# Designing a minibinder against a RidA family protein

How does a small protein grip a loop rich in glycine and proline? This site, on a RidA family protein from Burkholderiales, offers exposed backbone and small nonpolar surfaces, with arginines nearby. A binder must cover the nonpolar patches without stranding polar groups.

Target sequence: MTYPFDCFNPTELGAPLGPYSQALAVPLHSQLLLLSGQTPLRQDGSIPESFDEQAELVWHRIGLALAEAGLGYQHICRVVTYLVDPADAPAHARVRARHLGTARPASTGIVVPRLFNAAYKLEVEVTAAWLPTASTAVPVAR

Starting binder, 93 residues: GERYVAFAAPGAIIIIKAEDEEEAEEIIEELREYAEENGPYAAQQVPEGFSEEDLIENIKEGIEVNPKYDNVEVAEDIDELKELVEENARRRR

Predicted starting complex, target first:
Amino acid sequence: MTYPFDCFNPTELGAPLGPYSQALAVPLHSQLLLLSGQTPLRQDGSIPESFDEQAELVWHRIGLALAEAGLGYQHICRVVTYLVDPADAPAHARVRARHLGTARPASTGIVVPRLFNAAYKLEVEVTAAWLPTASTAVPVAR
Amino acid sequence: GERYVAFAAPGAIIIIKAEDEEEAEEIIEELREYAEENGPYAAQQVPEGFSEEDLIENIKEGIEVNPKYDNVEVAEDIDELKELVEENARRRR
Repeated sequence: MTYPFDCFNPTELGAPLGPYSQALAVPLHSQLLLLSGQTPLRQDGSIPESFDEQAELVWHRIGLALAEAGLGYQHICRVVTYLVDPADAPAHARVRARHLGTARPASTGIVVPRLFNAAYKLEVEVTAAWLPTASTAVPVAR
Repeated sequence: GERYVAFAAPGAIIIIKAEDEEEAEEIIEELREYAEENGPYAAQQVPEGFSEEDLIENIKEGIEVNPKYDNVEVAEDIDELKELVEENARRRR
């Protein structure tokens, strides 16, 4: 699986301490898919109690939103993670890495006092990009 | 509480444990001086919350497809870190 974004990681900015890039370029003429922040809300309205279950659900919901547009996790170019407790960062890192595979999106992690629902332990915002295939693109007249 | 400092060198990311933030800052200052004199290296403090095992696994994920780095190693002190930097440089020659 090929990650379609050129990644830039200047040594002076430090090593990547996880599956992310300091910068990446989105190719000219890419289409963007902007996801709303995903929260750990089940279809029945319940919220998992543990952080691990919440993180798995959030990343699963990201996958569902991507799939609706015909995309996969490899199309993710930007991730913003909101946590309530910094001690949850390692657990999120494991779940995130498993879903991302070889993707190395530009990433930000922030600890906030709380999210809109006090039971949410995390929320994740994703941007994806892709070059349309012939079946999904308007032909370019030359 | 405990902190880790990461040092990026050709071929490896090397981590050192500091007992507290003050020691981590001292280690970073010395490593940044070393980096300025010896090559395009970088030192940084690792965010809190990672155990050594979690940090190593997270770094392995970060370097998996990155051609600048082959491994992650643990040093007990700055002298050992400098030895590892030289060992990794020799391996890449």

The structures and binding effects described here are computed, not measured. Residues belong to the binder unless labelled as the target's. The starting design is the first lead.

## Design 1

Q: What does Q44F, in strand 3, do?

A: The modelled interface deteriorates. Q44 rests against target L17, whereas the F44 design has no reliable pose. The rigid ring may fit poorly where a flexible amide sits.

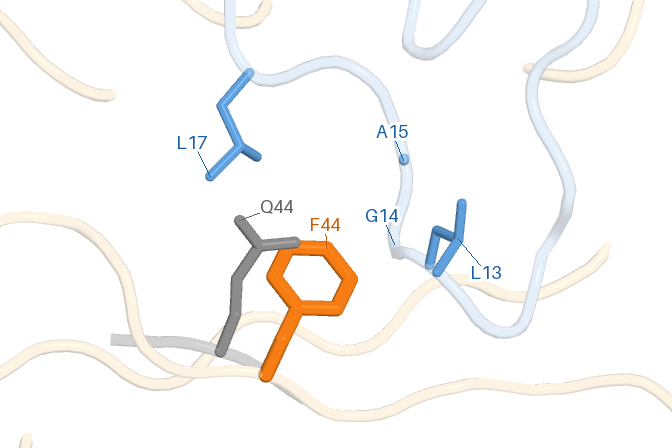
Q44F near target L13, G14, A15 and L17, with the old side chain gray, the new one orange and target residues blue. Here and below, any dashes link polar atoms that lie close in one sampled model; the text counts only contacts that most of the models share.

## Design 2

Q: How does V46F, also in strand 3, fare?

A: It makes the modelled interface deteriorate. V46 contacts target L17, but with phenylalanine the binder cannot be placed confidently, perhaps for lack of room.

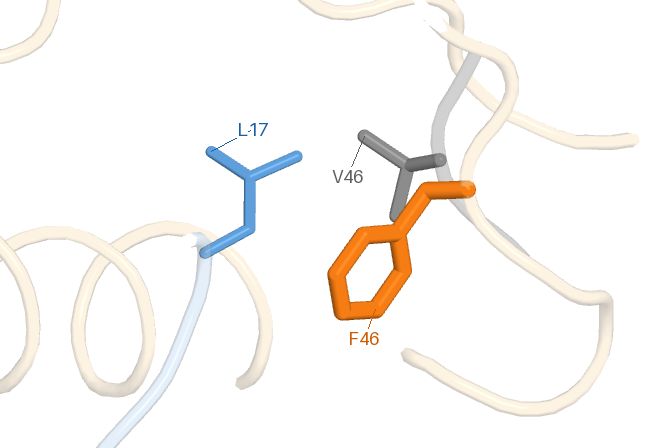
V46F beside target L17.

## Design 3

Q: What follows from E61L, in helix 2?

A: The modelled interface improves, and this becomes the current lead. Residue 61 trades packing on target A97 for target P19, keeping its backbone hydrogen bond to target R104. A proline ring plausibly suits leucine better than a charged glutamate.

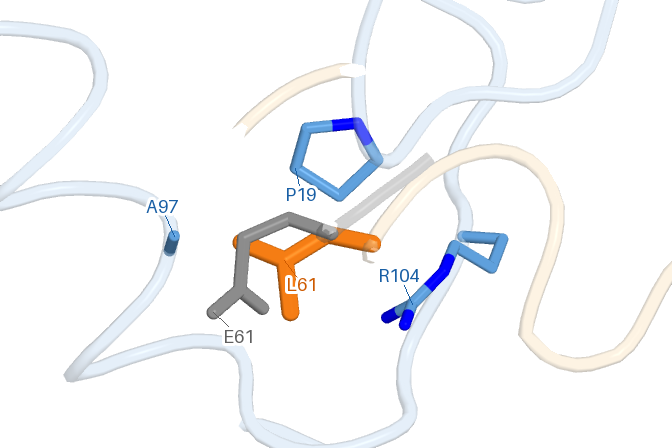
E61L with target P19, A97 and R104.

## Design 4

Q: What happens with loop mutations F50M and K68G, plus G62F in helix 2?

A: The modelled interface deteriorates, leaving no dependable pose. In the current lead, F50 covers target P90 and A93, K68 hydrogen-bonds to target T11 and the N9 backbone, and G62 grazes target P16, G18 and P19. Lost contacts or crowding could each be responsible.

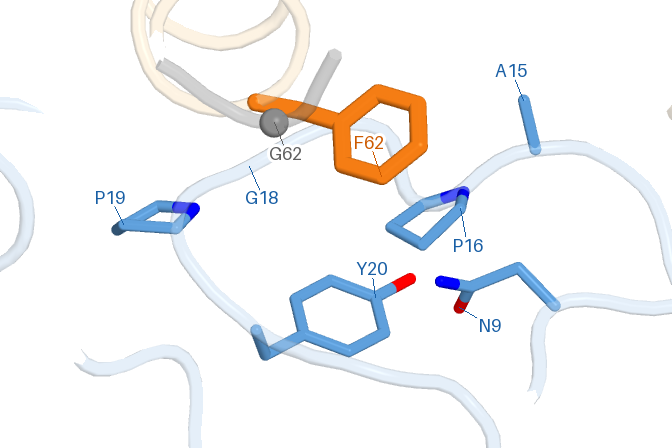
G62F near target P16, G18 and P19.

## Design 5

Q: What is the effect of N58D, in helix 2?

A: Deterioration of the modelled interface. N58 hydrogen-bonds to the target L17 backbone; D58 instead packs against target G18 and bonds to it backbone to backbone. Aspartate lacks the amide's hydrogen-bond donor, and its charge may be costly here.

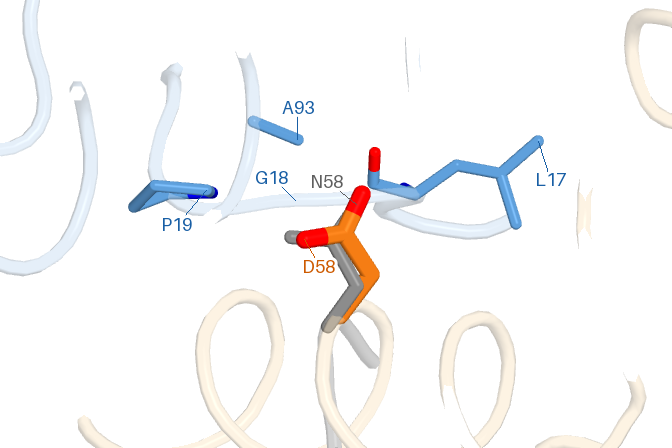
N58D beside target L17 and G18.

## Design 6

Q: How do I13V in strand 2 and D54E and E64F in helix 2 fare together?

A: The modelled interface deteriorates sharply, with no credible pose. Previously, I13 contacts target A15 and P16, while D54 and E64 form salt bridges with target R94 and R104, respectively. Phenylalanine cannot form a salt bridge, but its share of the loss is unknown.

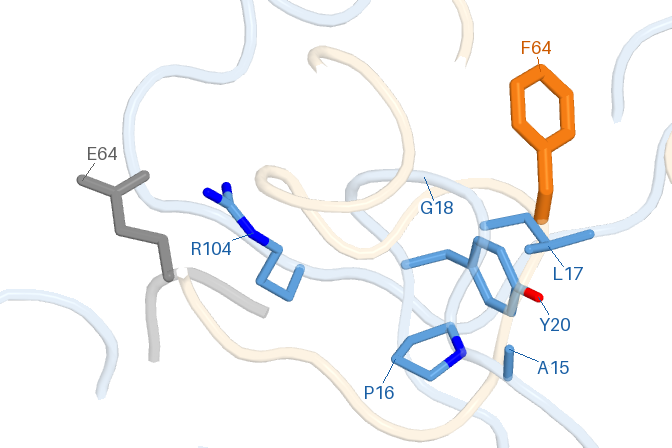
E64F near target R104, with the variant overlaid on the earlier design's pose.

## Design 7

Q: What does G62A, in helix 2, do?

A: The modelled interface holds about level, so the current lead stays. Where glycine only grazes the target loop, alanine packs against target L17 and G18. I13 gains target L17 and V65 gains target R104, but A8 loses target A15; these shifts may cancel.

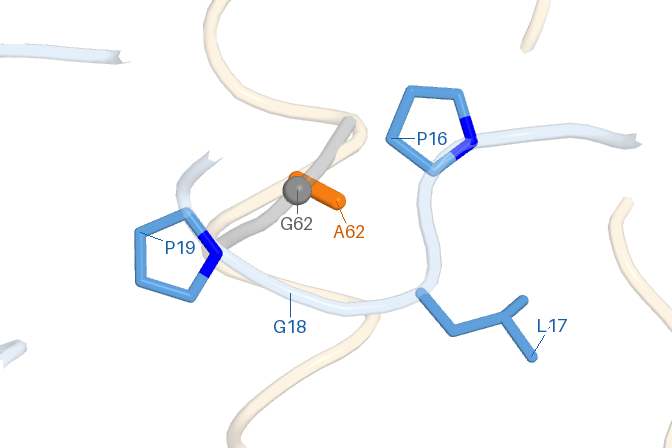
G62A beside target P16, L17, G18 and P19.

## Design 8

Q: What comes of A8S, in strand 1?

A: The modelled interface improves, making this the current lead. Alanine simply rests against target A15, whereas serine hydrogen-bonds to its backbone, and I13 gains contact with target L17. A small hydroxyl seems well matched to this exposed backbone.

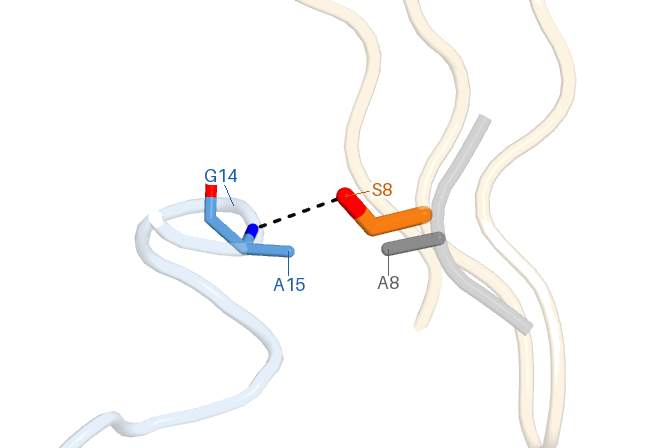
A8S with target G14 and A15.

## Design 9

Q: What happens when Q44D in strand 3 accompanies the loop mutation E48K?

A: The modelled interface deteriorates. Q44 packs against target G14 and L17 and hydrogen-bonds to the target A15 backbone; the shorter D44 merely brushes target L13 and G14. Residue 48 remains peripheral, and F50 loses target A89. Losing glutamine is the likelier cause, though it is not isolated.

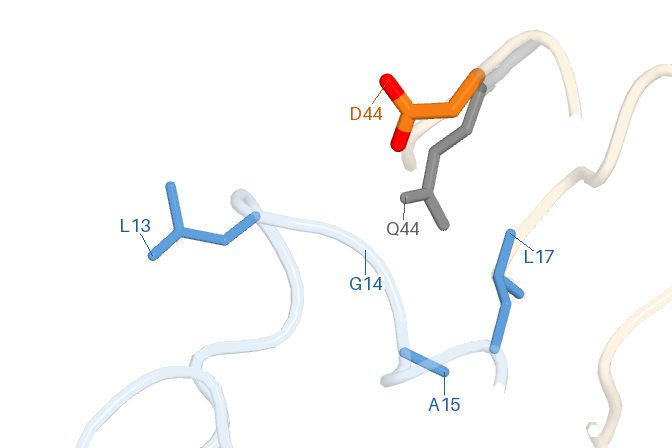
Q44D near target L13, G14, A15 and L17.

## Design 10

Q: How does A42V in strand 3 fare with the loop mutation F50L?

A: Together they make the modelled interface deteriorate. V42 gains packing against target E12 and G14, but L50 keeps only target P90, giving up target A89 and A93. Q44 also loses target G14, and N58 its bond to target L17. Leucine may cover too little surface, or valine may displace its neighbours.

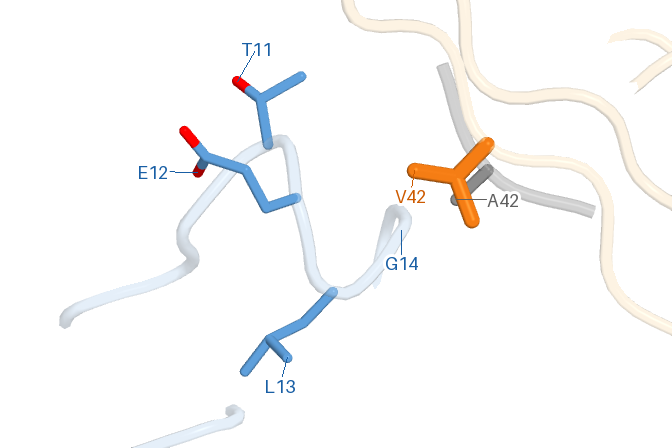
A42V beside target T11, E12, L13 and G14.

## Design 11

Q: What does A6L, in strand 1, do?

A: The modelled interface deteriorates. Both side chains touch target L17, but now I13 loses that contact, and Q44 loses target G14 and its bond to target A15. New contacts, including a salt bridge from E57 to target R94, do not compensate. The extra bulk probably shifts the binder against the loop.

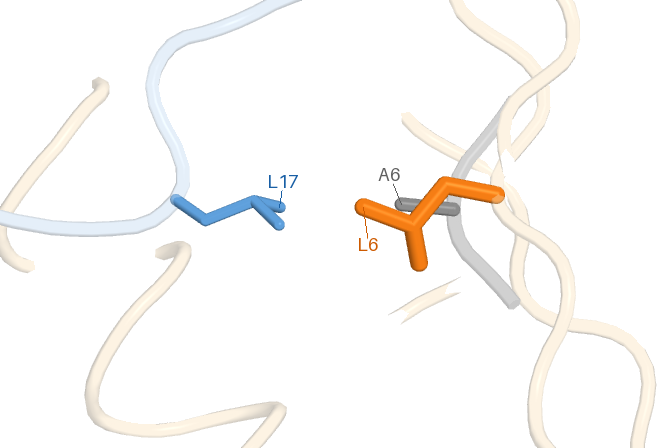
A6L beside target L17.

## Design 12

Q: What follows from I59A in helix 2 with the loop mutation N66D?

A: An improved modelled interface, and both carry into the current lead. I59 packs against target L17, which A59 only skims, while residue 66 stays marginal near target N9. N58 exchanges its bond to target L17 for a backbone-to-backbone bond with target G18. The helix may settle differently, but the contacts do not clearly explain the gain.

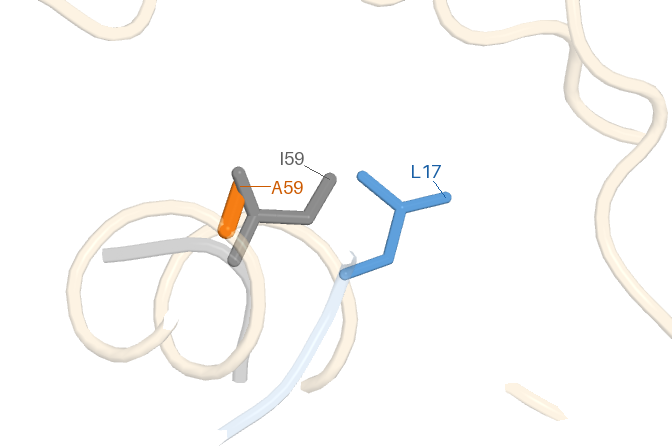
I59A beside target L17.

## Design 13

Q: What about I13M in strand 2, with L55Y and L61M in helix 2?

A: The modelled interface deteriorates. Both methionines preserve the old contacts, M61 adds target A97, and residue 55 still has no lasting target contact. P40 and V46 even gain target E12 and L17, respectively. The contacts leave this loss unexplained.

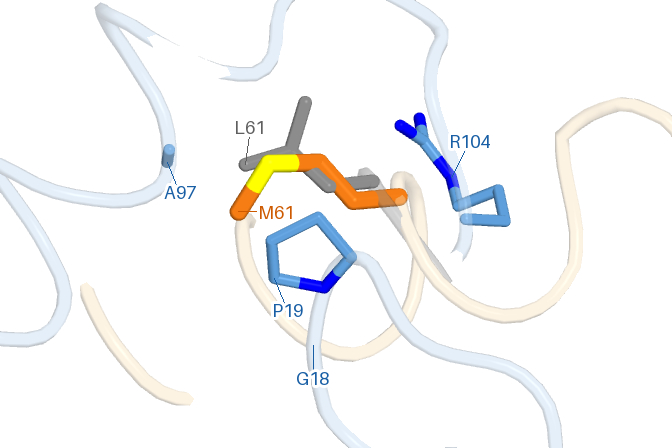
L61M with target P19, A97 and R104.

## Design 14

Q: What does the loop mutation D66E do?

A: It leaves the modelled interface essentially unchanged and is not kept. The longer glutamate hydrogen-bonds to target N9, which aspartate only brushes, but L61 loses target P19, possibly offsetting the gain.

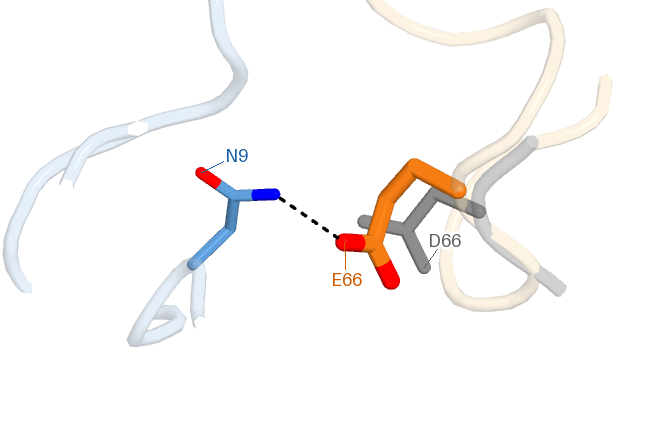
D66E beside target N9.

## Design 15

Q: How does S8N, in strand 1, fare?

A: The modelled interface deteriorates. S8 touches target G14 and bonds to the target A15 backbone; N8 bonds to the target T11 backbone instead, and I13 loses target L17. Asparagine is polar too, but may be too long for serine's geometry.

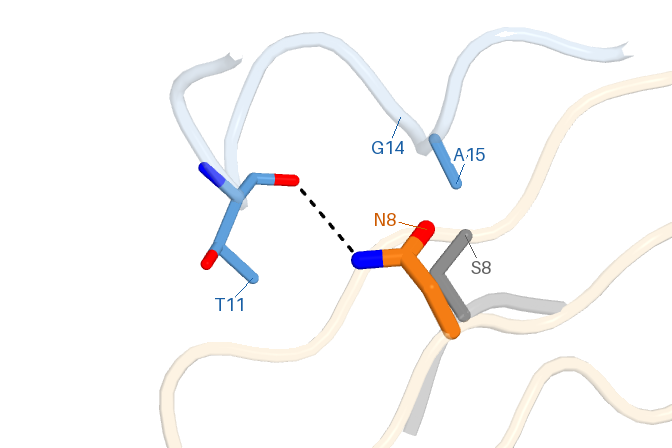
S8N with target T11, G14 and A15.

## Design 16

Q: What comes of Q45S in strand 3, L55A in helix 2 and the loop mutation V65N?

A: The modelled interface improves, and all three join the current lead. S45 now grazes target L17, residue 55 still lacks lasting contact, and N65 gives up valine's faint touch on target R104. F50 gains target A93 while I13 loses target L17. The benefit may be indirect, and no single mutation can be credited.

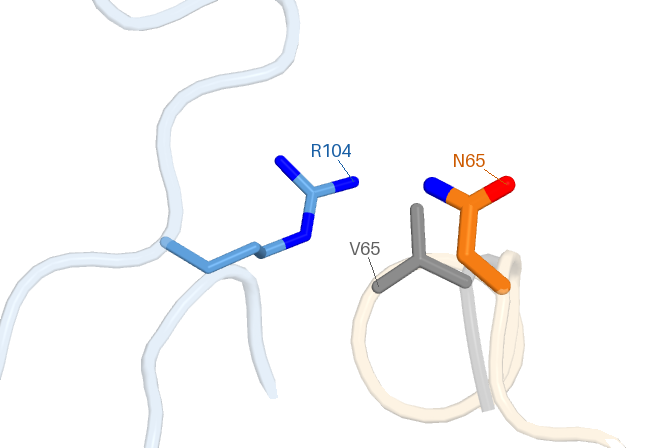
V65N near target R104.

## What this target asks of a binder

Design 16 is the best overall, carrying A8S, Q45S, L55A, I59A, E61L, V65N and N66D. Its modelled interface is confident and greatly improved over the start.

Final sequence: GERYVAFSAPGAIIIIKAEDEEEAEEIIEELREYAEENGPYAAQSVPEGFSEEDAIENAKLGIENDPKYDNVEVAEDIDELKELVEENARRRR

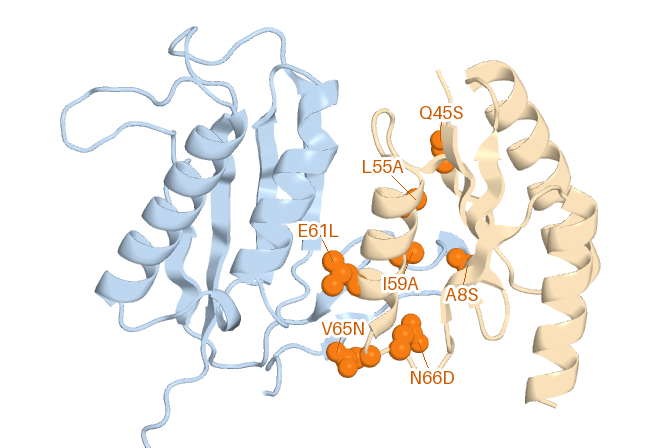
The final complex, with the target pale blue, the binder pale orange and side chains that differ from the start as orange spheres.

The predictions favor compact polar partners for the target loop: S8 and Q44 bonding to the target A15 backbone, and neutral N58 against target G18. They favor a small A6 beside target L17 and a nonpolar L61 on target P19.

The best model also has aromatic F50 across target A89, P90 and A93, acidic D54 and E64 paired with target R94 and R104, K68 bonded to the target N9 backbone, and I13 and Y69 against target A15. These are sensible to retain, although none is mutated alone.

The predictions disfavor phenylalanine at 44 or 46, leucine at 6, asparagine at 8 and aspartate at 58. Added bulk or a new contact is no guarantee of improvement; close fit around the target loop appears to matter more.